A leucine on a loop, flanked by a histidine, a threonine and a proline and reached by a short strand, marked the binding site on the target, an Smr domain-containing protein from Bacillota. Variants of an 84-residue minibinder were each compared with the best design so far, called the reference. All structures and binding effects were computed rather than measured, and may be mistaken.

Target sequence: MRVDLHGMYQADAKELLLNWLDHVPAGVTELRVIHGSNQGTVLRDMIWEDLAHKKIKTRLHTLNPGETRLLLKK

Starting binder: QSERELVNMIIREMIKDVLNFLRNHSRSPRKRRRVLRILRRVKRRAKTATRRQARRLFARNLRRIRRILGLPGGEAAEEDEEEQ

Predicted starting complex, target first:
Amino acid sequence: MRVDLHGMYQADAKELLLNWLDHVPAGVTELRVIHGSNQGTVLRDMIWEDLAHKKIKTRLHTLNPGETRLLLKK
Amino acid sequence: QSERELVNMIIREMIKDVLNFLRNHSRSPRKRRRVLRILRRVKRRAKTATRRQARRLFARNLRRIRRILGLPGGEAAEEDEEEQ
Repeated sequence: MRVDLHGMYQADAKELLLNWLDHVPAGVTELRVIHGSNQGTVLRDMIWEDLAHKKIKTRLHTLNPGETRLLLKK
Repeated sequence: QSERELVNMIIREMIKDVLNFLRNHSRSPRKRRRVLRILRRVKRRAKTATRRQARRLFARNLRRIRRILGLPGGEAAEEDEEEQ
């Protein structure tokens, strides 16, 4: 599962992620979030410092610095 | 979930992500071997790492791997580099 947030206002992106996490399909174990790395860090910082949801097991960096993996609880 | 189980999962997922990249993108045999050597060292060091140590190990080695593979974000902090 993959979602691209680049270009979104931070508050809108956060609401979208929380809503997605509330309704995640059974069997989905991760979400790959595209937030960008070259035009500010607002979305990245929100994901790592501000986003809280019970489904999130952990956050991981990837080989793409504009991407974060959210590993999800069952 | 114990801290050890969480660290093992984090390192396993890092390794899986890098191996998947190597499978889908051709690189020279030398670069591929260098990356695989890094992954083996990371796996070994993670056996005794705390969560915080594992995250630092993960971040540092991802930057090194990006540099070897010519990917964005490969600027290395070379604090613990001992390789010849």

Binder helices 1 and 3 initially lay against the target's strand from Lys57 to Leu60 and the following loop, which carried that leucine, Leu63. Every substitution was in the binder.

## Step 1: positions 55 and 58

Arginine 55 to leucine with phenylalanine 58 to isoleucine left predicted affinity about level, and the reference stood. In helix 3, position 55 traded hydrogen bonds to target Thr58 and Arg59 for packing against target Trp48, while position 58 lost contact with target Leu60.

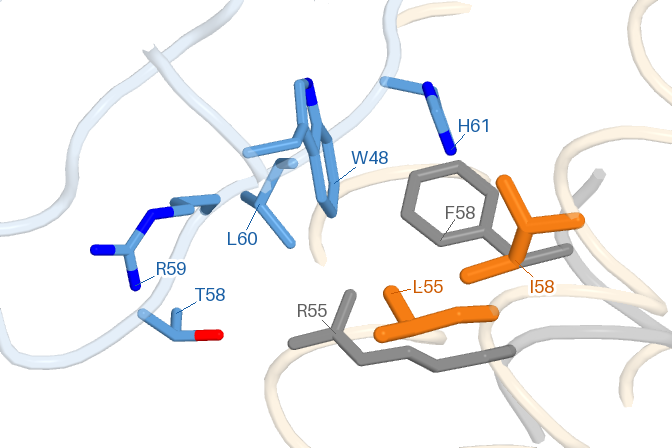
Arginine 55 to leucine and phenylalanine 58 to isoleucine (old side chains gray, new orange), with target Trp48, Thr58 and Leu60 in blue. These views use one predicted model apiece and draw its polar contacts as dashes; the text goes by what most predictions agree on, which may be fewer bonds.

## Step 2: position 17

Aspartate 17 to glutamate was predicted to improve binding and entered the reference. This helix 1 residue kept its salt bridge to target Arg32, added another to target Arg69 and met target Thr62, probably through its longer reach.

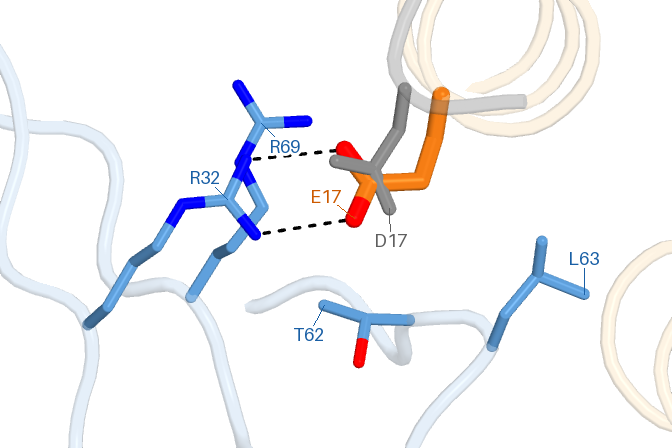
Aspartate 17 to glutamate, with target Arg32, Thr62 and Arg69.

## Step 3: positions 9 and 59

Methionine 9 to tyrosine with alanine 59 to serine was expected to hurt greatly. The ring at 9 kept methionine's contacts with target Lys57 and Leu71 but not Thr58, while position 59 still only grazed target His61. Binder Glu17 also lost its bridge to target Arg69.

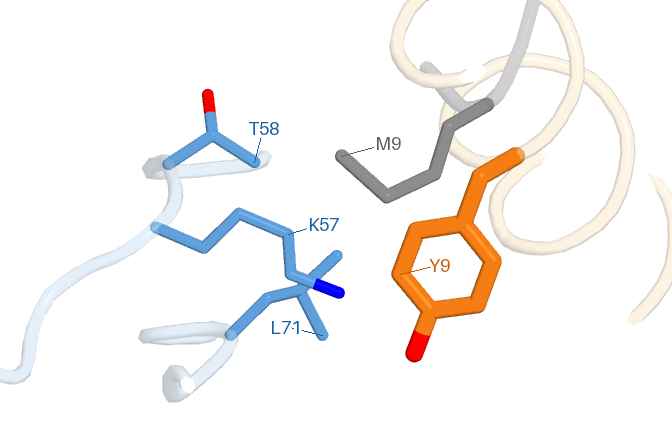
Methionine 9 to tyrosine, with target Lys57, Thr58 and Leu71.

## Step 4: positions 9 and 55

Predicted affinity rose with methionine 9 to glutamine and arginine 55 to asparagine, and both were kept. The amide of binder Gln9 hydrogen-bonded to target Lys57, where methionine had only packed. Binder Asn55 stayed against target Trp48 but gave up arginine's hydrogen bonds. Neither substitution was tested alone.

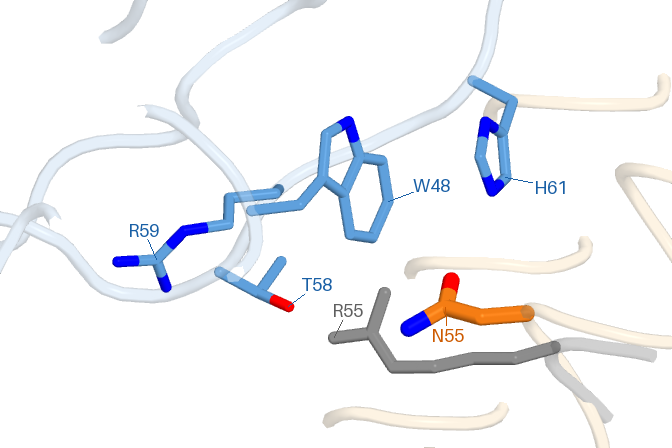
Arginine 55 to asparagine, with target Trp48, Thr58 and Arg59.

## Step 5: positions 58 and 66

Phenylalanine 58 to tyrosine with arginine 66 to tyrosine was far less likely to bind, by the model. Binder Phe58 had only brushed target His61, but binder Arg66 had hydrogen-bonded to the backbone of target Thr62 and Leu63. Losing those bonds may have mattered, though the variant could not be placed reliably.

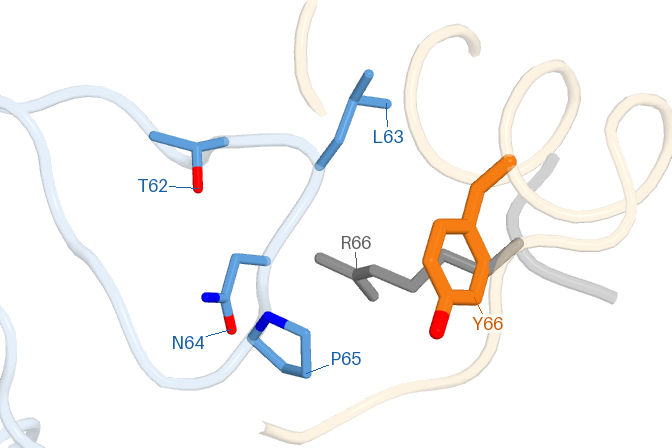
Arginine 66 to tyrosine, with target Thr62, Leu63 and Pro65.

## Step 6: positions 13 and 55

Glutamate 13 to tyrosine and asparagine 55 to glutamate were together predicted to impair binding severely. At 13, the salt bridge to target Arg69 became a hydrogen bond, and position 55 left target Trp48. Binder Glu17 also lost its bridge to target Arg32, so poorer charge pairing plausibly contributed.

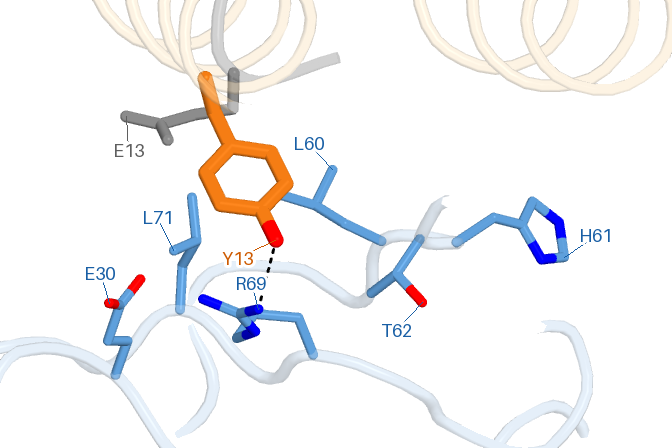
Glutamate 13 to tyrosine, with target Leu60 and Arg69.

## Step 7: positions 17 and 73

Glutamate 17 to aspartate with glycine 73 to asparagine was superior by the score and became the reference. The binder shifted, and its restored Asp17 kept a hydrogen bond to the target's Leu63 backbone but neither salt bridge. Loop position 73 still only skimmed target Pro65. These contacts did not explain the gain.

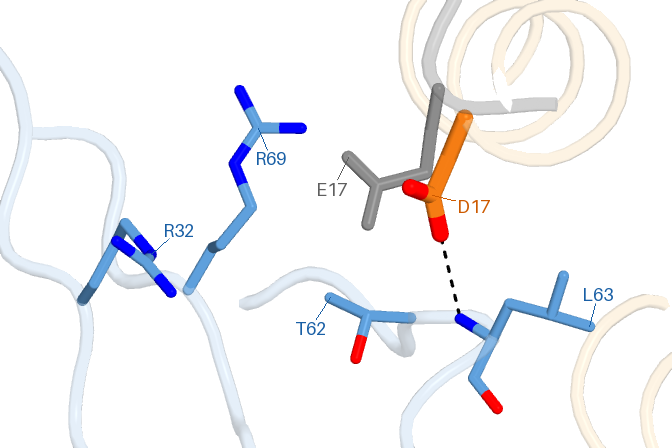
Glutamate 17 to aspartate, with target Arg32, Leu63 and Arg69.

## Step 8: positions 21 and 62

With phenylalanine 21 to isoleucine and leucine 62 to tyrosine, predicted affinity fell steeply. Both positions still lay against target Leu63, but the binder moved, and its Ile10 and Met14 lost packing along target Thr58 to His61. The altered shapes may have pushed helix 1 out of place.

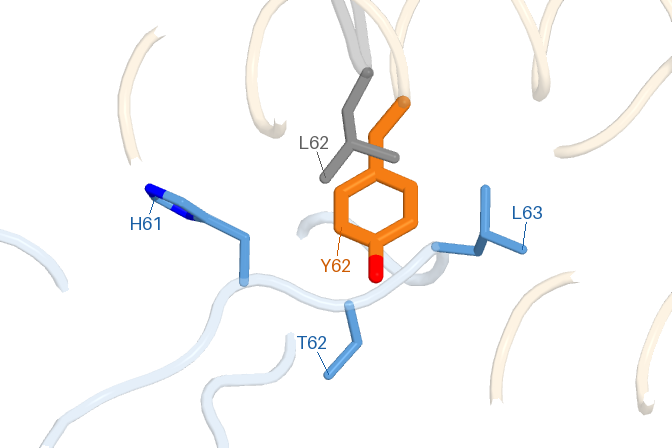
Leucine 62 to tyrosine, with target His61, Thr62 and Leu63.

## Step 9: positions 73 and 78

Asparagine 73 to tryptophan with glutamate 78 to threonine was expected to hurt. The large ring found only glancing contacts around target Pro65. In helix 4, the shorter threonine lost glutamate's hydrogen bond and packing with target Thr41, a possible cause.

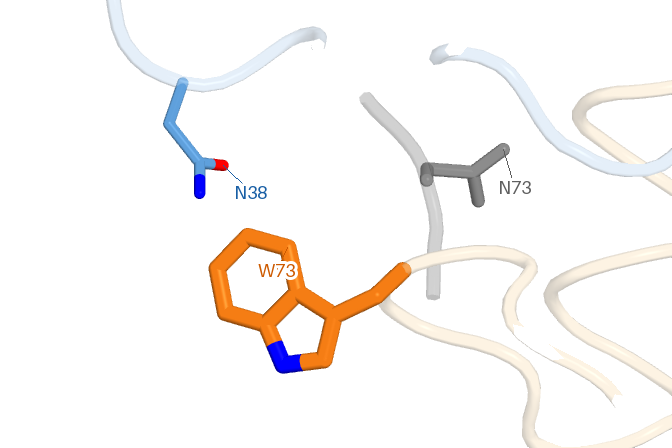
Asparagine 73 to tryptophan near target Asn38, with the old binder overlaid on the new pose.

## Step 10: positions 51 and 58

Arginine 51 to valine with phenylalanine 58 to valine made binding more likely, by the model, and both joined the reference. Neither helix 3 position touched the target firmly before or after, and binder Ile10 and Met14 lost some packing, so the contacts offered no explanation.

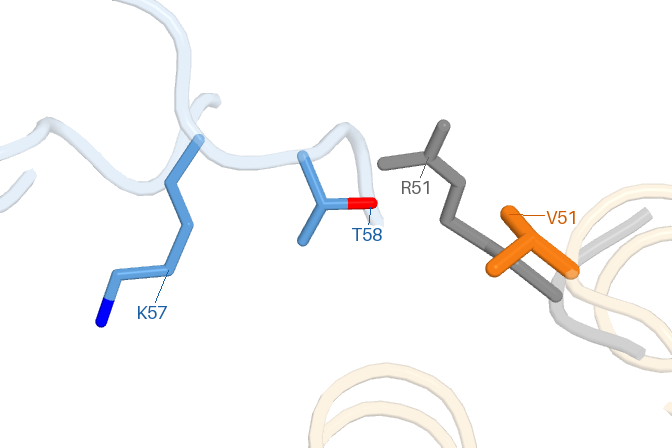
Arginine 51 to valine, with target Lys57 and Thr58.

## Step 11: positions 62 and 75

Leucine 62 to phenylalanine with glutamate 75 to alanine was about equal by the score and was not kept. Like leucine, phenylalanine rested on target His61, Thr62 and Leu63. Position 75 swapped a hydrogen bond to target Gly40 for packing against target Asn38, retaining its backbone bond to target Ser37, which needed no side chain.

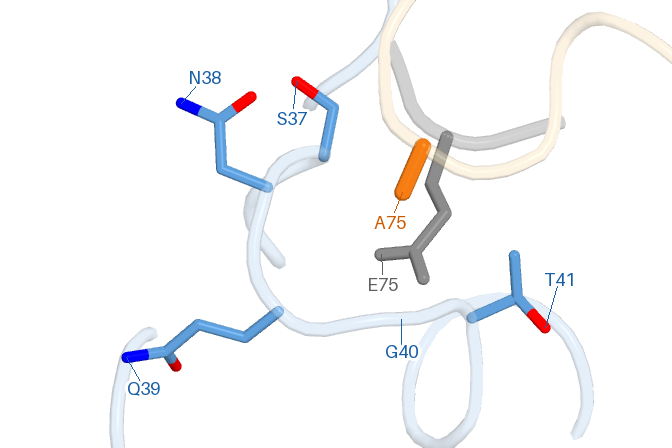
Glutamate 75 to alanine, with target Ser37, Asn38 and Gly40.

## Step 12: positions 65 and 66

Isoleucine 65 to threonine with arginine 66 to glutamate was predicted to impair binding greatly. Position 65 remained marginal, while 66 lost its hydrogen bonds to the target's Thr62 and Leu63 backbone, presumably because a carboxylate cannot donate to carbonyls. Binder Asp17 and Leu71 also let go of target Leu63.

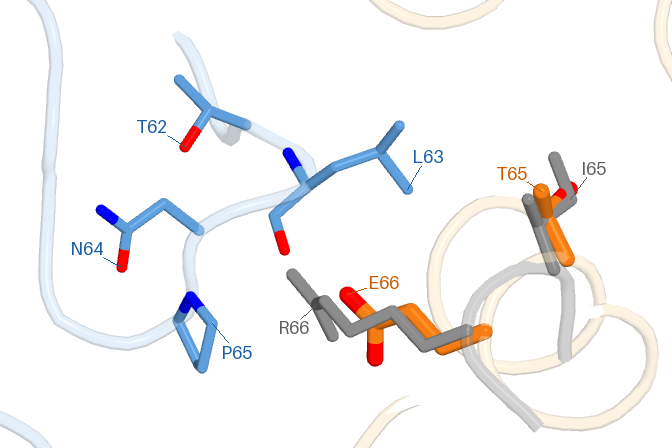
Arginine 66 to glutamate and isoleucine 65 to threonine, with target Thr62 to Pro65.

## Step 13: positions 10 and 65

Isoleucine 10 to methionine with isoleucine 65 to alanine was far inferior by the score. Methionine kept target Leu60 and added target Thr58, and position 65 still hardly met target Leu63. The cost may have arisen elsewhere: binder Glu75 lost its hydrogen bonds, and binder Glu13 neared the like-charged target Glu30.

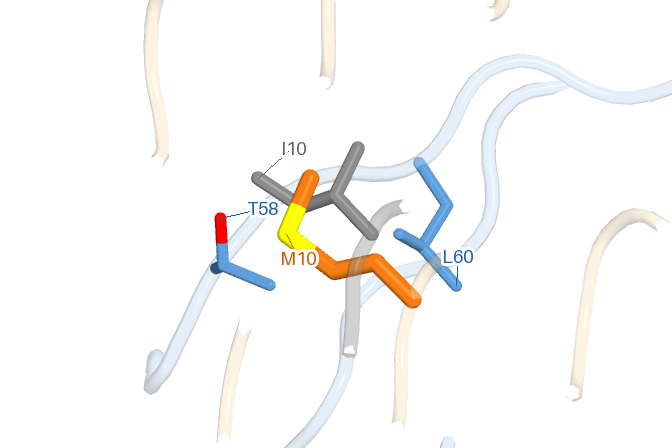
Isoleucine 10 to methionine, with target Thr58 and Leu60.

## Step 14: positions 55 and 76

Asparagine 55 to glutamine with alanine 76 to glutamate was expected to make little difference, leaving the reference in place. The longer amide stayed on target Trp48 and added hydrogen bonds to target Thr58 and Arg59, without evident net benefit. Position 76 remained peripheral, near target Arg44.

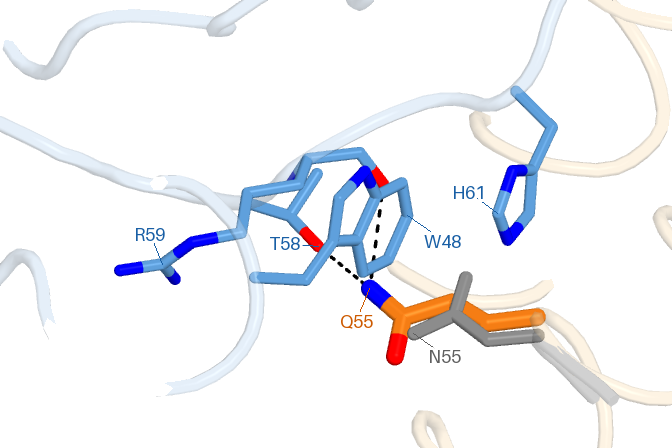
Asparagine 55 to glutamine, with target Trp48, Thr58 and Arg59.

## Step 15: positions 9 and 13

Glutamine 9 to methionine with glutamate 13 to aspartate lowered predicted affinity. Position 9 moved from target Leu71 to target Lys57, while aspartate preserved the bridge to target Arg69. Binder Leu6 lost target Thr58, suggesting that helix 1 sat less snugly.

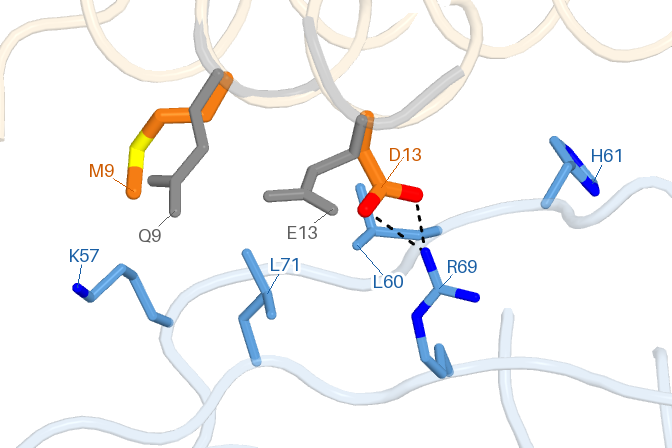
Glutamate 13 to aspartate and glutamine 9 to methionine, with target Lys57, Arg69 and Leu71.

## Step 16: position 76

After alanine 76 to asparagine, predicted affinity was essentially unchanged, and the reference stayed. Alanine had grazed target Arg44, whereas asparagine leaned on target Thr41, apparently to little effect.

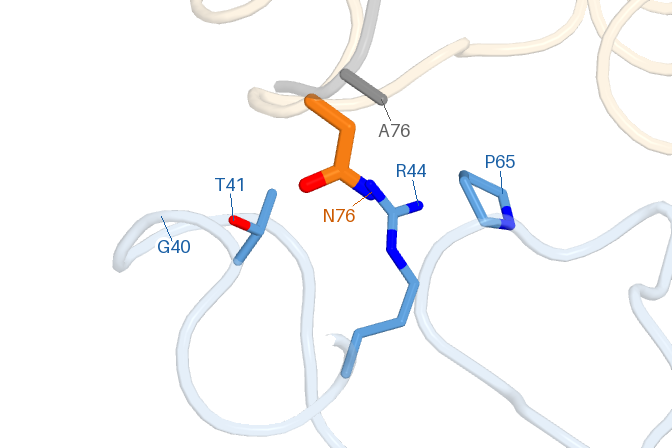
Alanine 76 to asparagine, with target Thr41 and Arg44.

## What the predictions favored

The best design came from step 10 and was far superior to the start by the score. It differed from the start by Gln9, Val51, Asn55, Val58 and Asn73.

Final binder: QSERELVNQIIREMIKDVLNFLRNHSRSPRKRRRVLRILRRVKRRAKTATVRQANRLVARNLRRIRRILGLPNGEAAEEDEEEQ

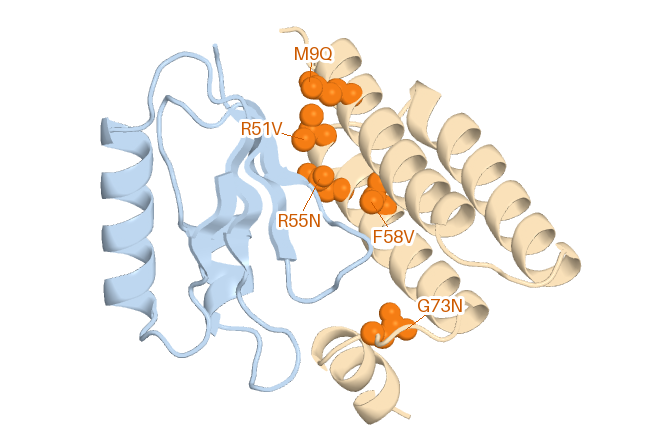
The final complex, with the target pale blue, the binder pale orange and side chains differing from the start as orange spheres.

The predictions favored enclosing target Leu63 with hydrophobic side chains at binder positions 21, 62 and 71, while binder Arg66 and Asp17 hydrogen-bonded to that loop's backbone. Along the target's strands, they favored aliphatic residues at binder positions 6 and 10, glutamine at 9, and glutamate at 13 to pair with target Arg69. An amide at binder position 55 suited target Trp48, and the backbone at binder position 75 held target Ser37.

Most substitutions came in pairs, so individual blame remained uncertain. With that caveat, the predictions argued against replacing binder Arg66 or Glu13, shrinking binder Ile65, or putting tyrosine at binder positions 9 or 62.